# Reading the interface of a minibinder for Immunity protein 50

Our target is Immunity protein 50, a bacterial protein. The site we are looking at combines a stretch of beta strands with neighboring loops and helices, and it offers hydrophobic, polar and charged side chains.

Here is the target: MEGRNMKWFEKAIGKEKIIYMFNGNIDVNEIYLHKILFYDYTLTIFFHILNIPQEFPKKWNDNDFNAISMQLSFSDVNYFNVHGKNLFNKIGKLNISVDNNIVKMNFAGDDVNIICESDFYFIDNITPNFINIEESIN

And here is the starting binder, a helical protein of 78 residues: DLLDYILEFAPEVNEEDAEELLEEFFGLENFDEEIYEEGRKAFDSEDFSEENFRRRQQFKRIIRELARRVRKKFFGEN

Co-folded model of the target and the binder:
């Protein structure tokens, strides 16, 4: 989907990782949510991207990988809501925008919806990974 | 880079006021510039060792403290 005015990573602390690794060309329109942790007013999400972009660090080719694993942290959370009917399918779209200095995050999956508002966010970690895709989806 | 973070946390604040806050932040007794720089480098790196994890956590702690002080100075939070 093209037409957003702001890229999902544009206001993150650590956005340089996305620029340098992927030339800004990695999206979060389909992520596989692995874990969430809420602690000390910070929401941390761990997810996989299976749609590998054309551009990525050349050294990643030294080993096989089938996913890009990311960790994001949303700091000084002032609103957090999780709603889920069926927690077996954690595939969905991650939306991040900044409006009036408030970071607004929404994970929209078929079975799980997460809403978070915070003061700022980090791109903590990006690694190539080899995961068991059949078990992760099921 | 810290100045850039202040301006992102408070985009309506002029650079001169942001520099004043930064000078105050550098002068804090509990601020250690070496810890900050090592943490920033660890945060930017692909080294995921346990030692670098601790350094990244120190960087994140410092940024959270900076954000708290931006809110206090420019938005009047107590």
């Amino acid at each position: 989907m093209e037409g957003r005015n702001m890229k999902w990573f544009e206001k993150a602390i650590g956005k340089e990782k996305i620029i340098y690794m992927f030339n800004g060309n990695i999206d979060v329109n389909e992520i596989y949510l692995h874990k969430i942790l809420f602690y000390d007013y910070t929401l941390t999400i761990f997810f996989h991207i299976l749609n590998i972009p054309q551009e990525f660090p050349k050294k990643w080719n030294d080993n096989d990988f089938n996913a890009i694993s990311m960790q994001l942290s949303f700091s000084d959370v002032n609103y957090f809501n999780v709603h889920g009917k069926n927690l077996f399918n954690k595939i969905g779209k991650l939306n991040i925008s900044v409006d009036n200095n408030i970071v607004k995050m929404n994970f929209a999956g078929d079975d799980v919806n997460i809403i978070c508002e915070s003061d700022f966010y980090f791109i903590d970690n990006i690694t190539p990974n080899f995961i068991n895709i059949e078990e992760s989806i099921n | 880079d810290l100045l850039d973070y202040i301006l992102e946390f408070a985009p309506e604040v002029n650079e001169e006021d942001a520099e004043e806050l930064l000078e105050e932040f550098f002068g804090l007794e509990n601020f250690d510039e070496e810890i900050y720089e090592e943490g920033r480098k660890a945060f930017d790196s692909e080294d995921f060792s346990e030692e670098n994890f601790r350094r990244r956590q120190q960087f994140k702690r410092i940024i959270r403290e900076l954000a708290r002080r931006v809110r206090k100075k420019f938005f009047g939070e107590n």

On the target, F120 and F122 sit in a strand and I13 in a loop, with acidic D40, D76, D119 and D124 and basic K17 and K59 elsewhere in the site. Every structure and outcome here comes from computed predictions of the interface, with no affinity measured. We compare each mutant with the baseline, meaning the best design so far.

## Helices 3 and 4 against the target

We begin with K60N, in binder helix 4. The lysine hydrogen bonds to target S73, lies against F122 and forms a salt bridge with D124. What K60N produces is much weaker predicted binding, so we keep the starting design. The mutant cannot be placed reliably on the target. Presumably asparagine, short and uncharged, cannot do the jobs of a long, positive side chain.

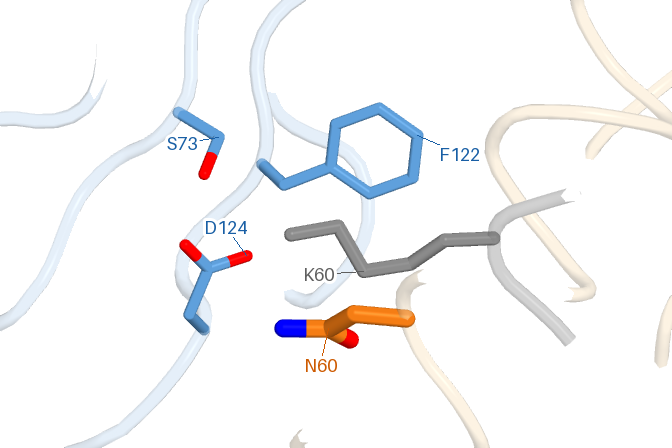
K60N beside target S73, F122 and D124, with the old side chain gray, the new one orange and target residues blue. Only one of the repeated predictions is pictured each time, with dashes for its possible hydrogen bonds; the description keeps to bonds found in a majority of the models.

Now take D44F, in helix 3, where the aspartate only grazes target K17. Within the binder, this change greatly increases predicted affinity, and it enters the baseline. The ring rests on target G14, E16 and K17, probably burying surface that aspartate leaves open. Elsewhere, binder F43 reaches target D124, and binder R71 trades its salt bridge with target D76 for a hydrogen bond to the N101 backbone.

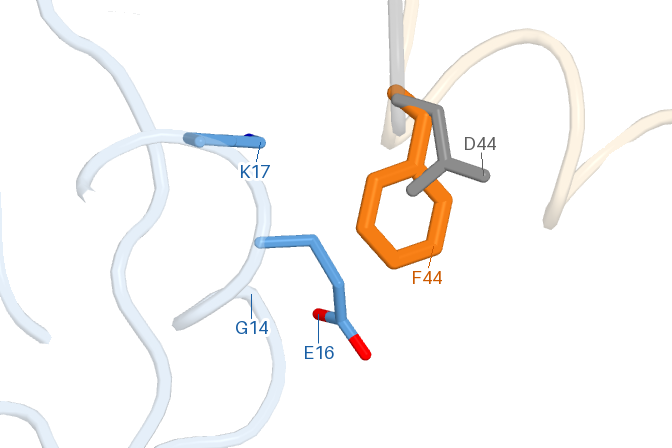
D44F with target G14, E16 and K17.

I63F replaces a helix 4 isoleucine that sits against target F120 and F122. The predicted outcome, compared with the baseline, is a large loss. The phenylalanine touches target I13 and F122 but misses F120, while binder R64 also leaves target F120 and binder F43 leaves target D124. The ring may be too bulky for its neighbors to settle.

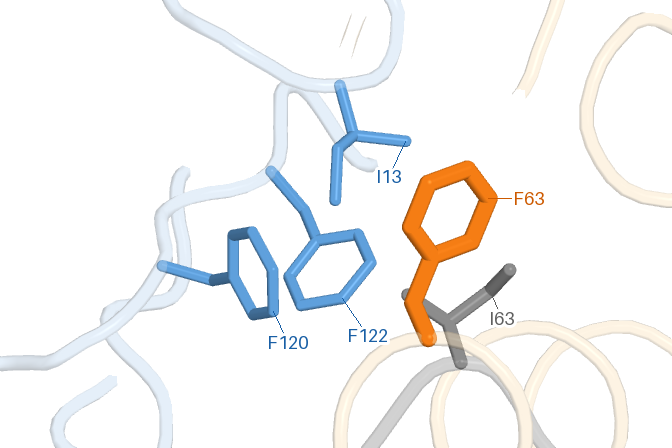
I63F among target I13, F120 and F122.

Farther along helix 4 comes R71Q. The arginine lies against target D119, pairs with its charge and hydrogen bonds to the N101 backbone. Our calculations indicate that R71Q disfavors complex formation. Glutamine finds no lasting partner, which suggests that this position benefits from arginine's reach and charge.

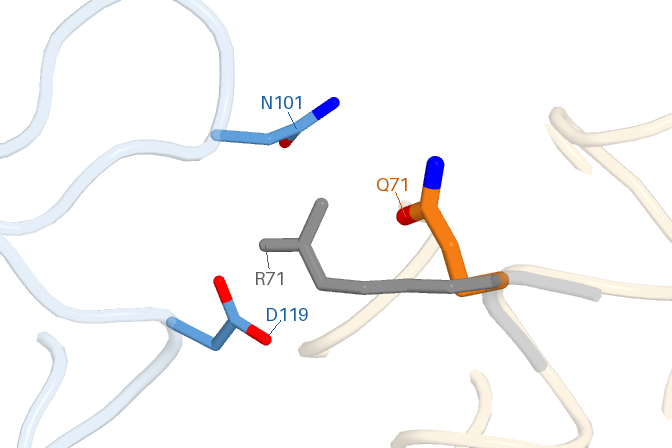
R71Q near target N101 and D119.

With I63L we return to the isoleucine on target F120 and F122. If we apply this substitution, binding is predicted to go down sharply. Leucine touches only target I13. Binder F9 comes off that residue, and binder R64 loses its bonds to target D40. Leucine and isoleucine are the same size, so the likely issue is where the side chain branches.

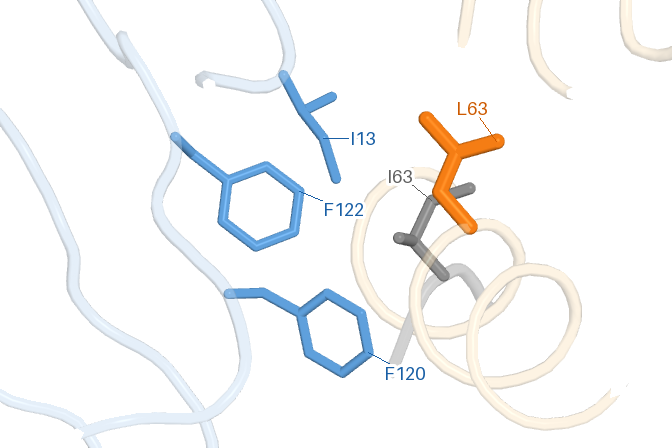
I63L with target I13, F120 and F122.

## The loop after helix 3 and the face of helix 4

F48L changes a binder loop residue resting on target N125 and T127. What it does, basically, is leave predicted binding about as it was, and we keep phenylalanine. Leucine only brushes those residues, so the ring's packing there seems to contribute little by itself.

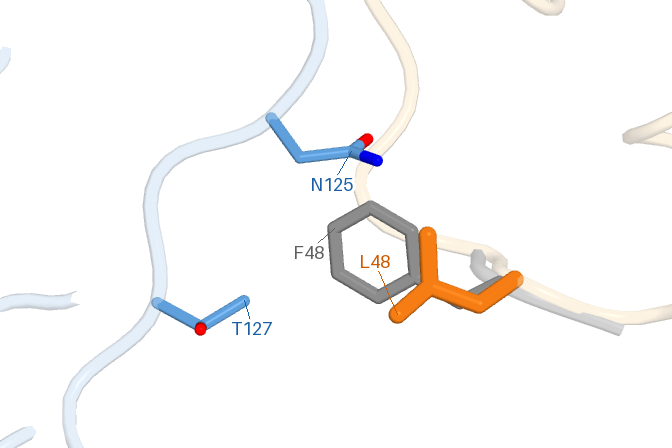
F48L beside target N125 and T127.

Next is R64A, in helix 4. This arginine forms salt bridges with target D40 and D76, hydrogen bonds to the D40 backbone and lies across S75 and F120. What R64A produces is far weaker modelled binding. Alanine retains only target F120, which binder F9 and I63 now lose, and binder F43 parts from target D124. A methyl group probably fills too little space to support the surrounding packing.

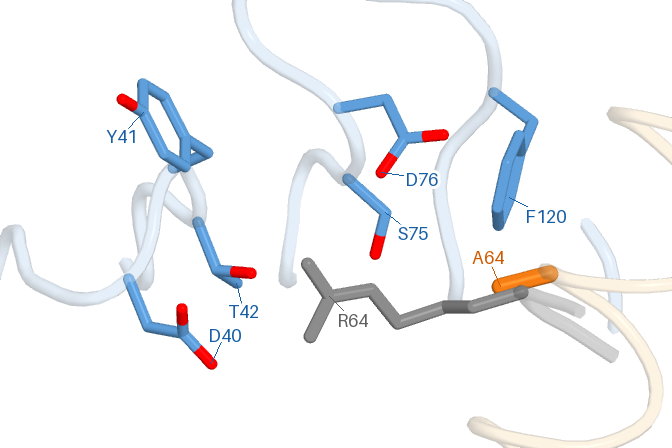
R64A with target residues including D40, S75, D76 and F120.

I63M offers a flexible chain in place of the isoleucine on target F120 and F122. This change greatly decreases the binder's predicted affinity. Methionine meets target I13 and F122. Binder E8 and F75 pick up target K11 and N101, respectively, but binder F9 loses target I13 and binder R64 loses its hydrogen bond to target D40. Like phenylalanine and leucine, methionine misses target F120, suggesting that isoleucine's shape seats this helix especially well.

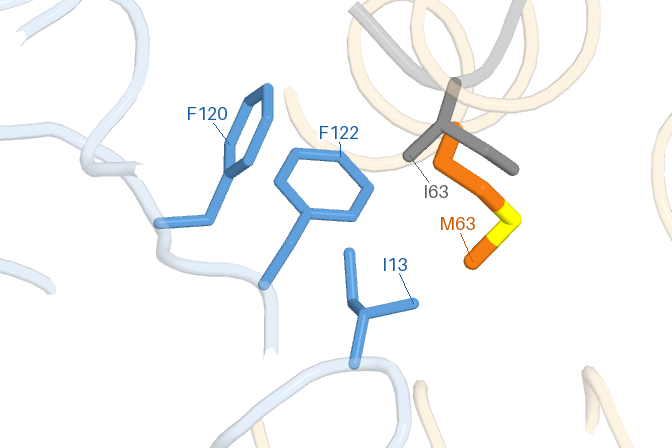
I63M among target I13, F120 and F122.

## Around the target's I13 loop and acidic residues

Consider F43Y+R71N. Binder F43, in helix 3, nestles against target I13, G14, K17, F122 and D124, with a backbone hydrogen bond to K17. Binder R71 holds target N101 and D119. Against the baseline, the computed outcome is a large loss. No dependable bound structure emerges. An added hydroxyl may crowd a snug site, and asparagine lacks arginine's charge, but we cannot divide the blame.

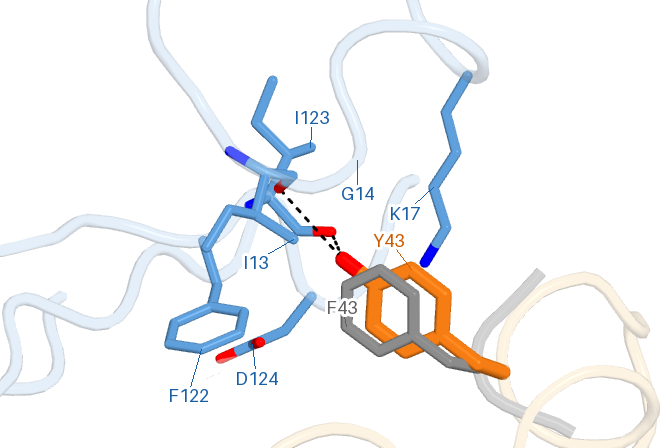
F43Y with target I13, G14, K17, F122, I123 and D124.

F9W+P11A changes a helix 1 ring lying on target I13 and F120, along with a loop proline that skims target N101. Our calculations indicate that the pair strongly disfavors complex formation. Tryptophan keeps only target F120, and alanine makes no steady contact. Binder Y5 and F75 gain target K15 and N101, while binder F44, F59 and I63 lose target E16, I13 and F120, respectively. Either the larger ring or a looser loop could be shifting the interface.

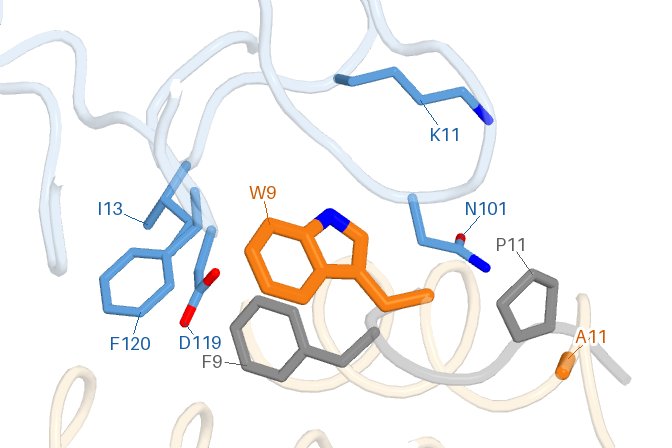
F9W+P11A with target K11, I13, N101, D119 and F120.

F9W+E46K again replaces the ring on target I13 and F120, and also reverses a loop charge that pairs with target K59. If we apply both, binding is expected to fall steeply. Tryptophan just grazes target I13 and N101, and lysine grazes target M21, with the salt bridge gone. Tryptophan is now a suspect, although we have not seen it alone.

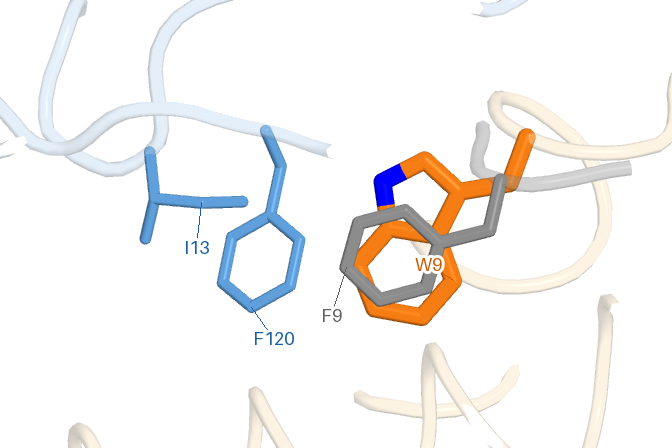
F9W beside target I13 and F120.

In helix 4, R56E+F59A replaces an arginine hydrogen bonded to target N125 and a phenylalanine touching target I13. What this pair does is reduce predicted binding drastically. The binder's placement becomes too uncertain to read contacts from. The charge reversal, the loss of hydrophobic bulk or both could be responsible.

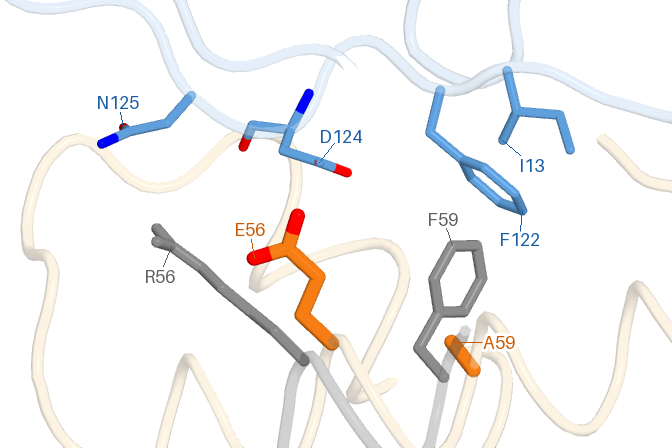
R56E+F59A with target I13, F122, D124 and N125.

R64Y puts a ring where arginine spans target D40, S75, D76 and F120. What it produces is much weaker predicted binding. Tyrosine rests only on target D76. It apparently gives up the salt bridges without fitting against the aromatic surface in return.

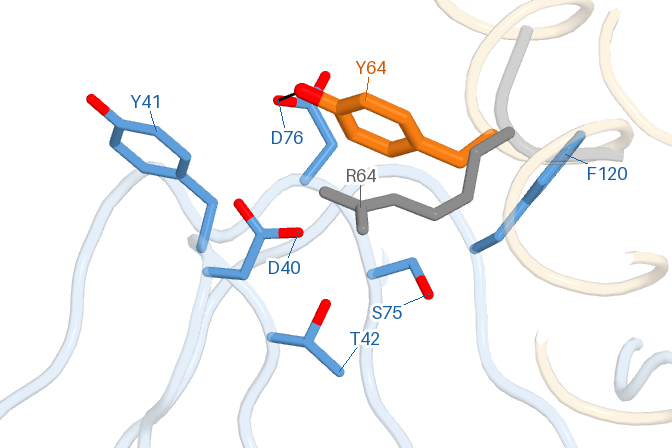
R64Y with target residues including D40, S75, D76 and F120.

F43L changes the helix 3 ring that contacts target I13, G14 and K17 as well as F122 and D124. This substitution sharply decreases the binder's predicted affinity. We get no trustworthy bound arrangement, but a reasonable inference is that leucine lacks the broad, flat face needed to span the target's loop and strand.

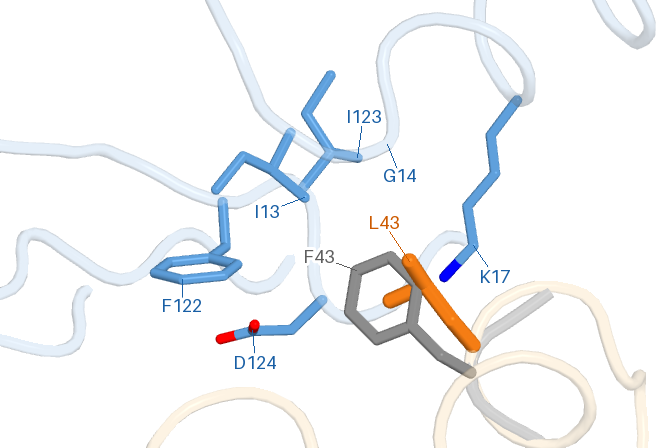
F43L with target I13, G14, K17, F122, I123 and D124.

## The binder's loops and helix 4

Now F48Y+F75L. The binder's loop phenylalanine lies on target N125 and T127, while its F75, late in helix 4, hardly reaches target N101. The predicted outcome relative to the baseline is a gain, and both substitutions join D44F. Tyrosine keeps the packing and adds a hydrogen bond to the backbone of target I126, and leucine settles onto target N101. Either could explain the gain, since they arrive together.

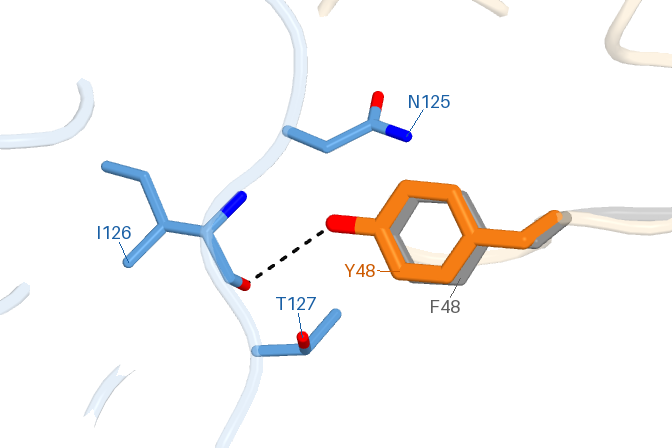
F48Y beside target N125, I126 and T127.

N30D alters a binder loop residue with no lasting target contact. Our calculations indicate that it is roughly neutral toward complex formation, and the baseline stays. Aspartate finds no partner either, which probably explains why the added charge matters so little.

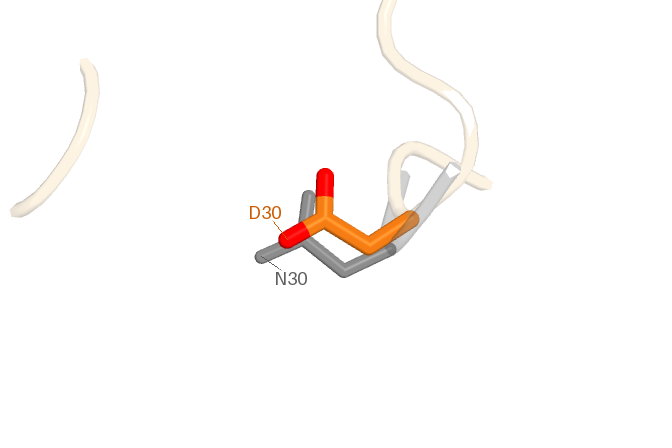
N30D, with no target residue near enough to draw.

Y48N+R71D replaces the tyrosine along target N125, I126 and T127, and the arginine at target N101 and D119. If we make both changes, predicted binding goes far down. Asparagine only skims target N125 and T127, the new aspartate sits close to target D119, and binder L75 leaves target N101. Repulsion between the acids is a plausible cause, though lost packing may contribute too.

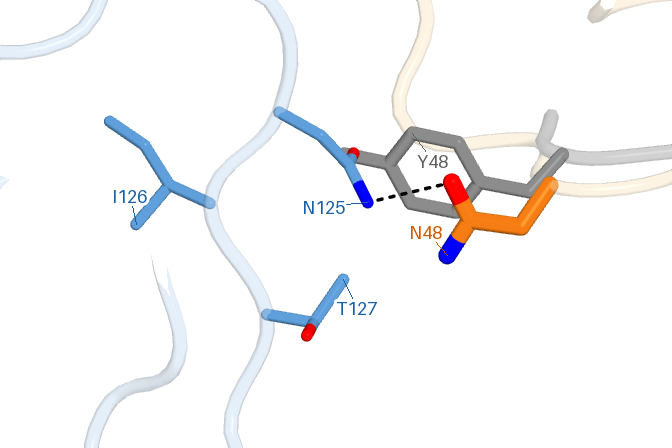
Y48N beside target N125, I126 and T127.

E29P+R64L changes a loop glutamate with no steady target contact, plus the arginine on target D40, S75, D76 and F120. What the pair does, basically, is leave modelled binding about level, so it is not carried forward. Proline stays clear of the target, while leucine lies on target S75, F120 and F122.

The neighbors rearrange: binder F9 loses target F120, binder I63 loses target F120 and F122, binder R71 gains target F120, and binder E8 approaches the like charge of target E16. Leucine's hydrophobic fit may make up for the salt bridges in a way alanine and tyrosine cannot, though we cannot exclude a part for proline.

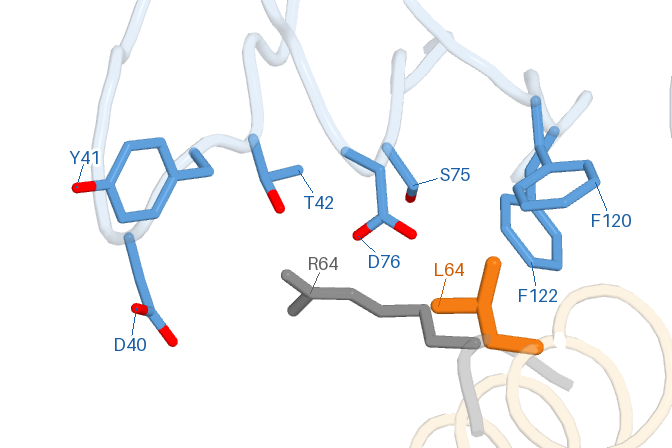
R64L with target residues including D40, S75, D76, F120 and F122.

E46D shortens the binder loop glutamate that touches target M21 and pairs with target K59. What it produces is essentially unaltered predicted binding, and we keep glutamate. Aspartate preserves the salt bridge and lets go of target M21, suggesting that this bit of packing is dispensable.

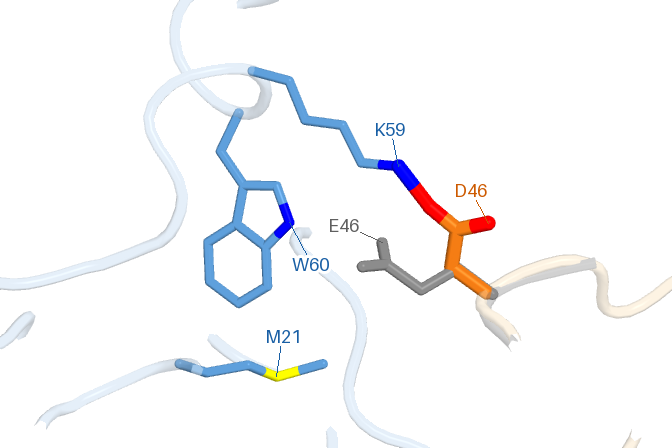
E46D near target M21, K59 and W60.

## The whole interface

The best design overall is D44F+F48Y+F75L. It is predicted to bind far better than the starting design, and its interface is modelled with confidence.

Here is its sequence: DLLDYILEFAPEVNEEDAEELLEEFFGLENFDEEIYEEGRKAFFSEDYSEENFRRRQQFKRIIRELARRVRKKFLGEN

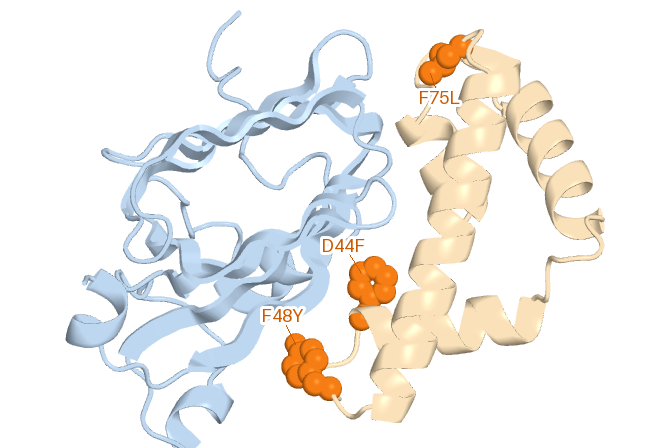
The final complex, with the target pale blue, the binder pale orange and side chains that differ from the start as orange spheres.

So what does this target want? The predictions favor closely fitted hydrophobic side chains over target I13, F120 and F122, supplied here by binder Y5, F9, F43, F59, I63 and A67. The clearest preferences are phenylalanine at binder position 43 and isoleucine at 63. Another phenylalanine at 44, covering target G14, E16 and K17, brings the largest predicted gain.

Around that center, the predictions favor long, positive side chains facing the target's acids: binder K60 toward D124, binder R71 toward D119, and binder R64 toward D40 and D76. Leucine is tolerated at 64, at least alongside E29P. Tyrosine at binder position 48 and leucine at 75 are favored as a pair, while either acid serves at 46.

The predictions argue against reshaping binder I63, reducing F43 to leucine, putting alanine or tyrosine at 64, or using the shorter, neutral replacements tried at 60 and 71. Tryptophan at 9 and an acid at 71 also look unfavorable, though that evidence comes only from paired substitutions.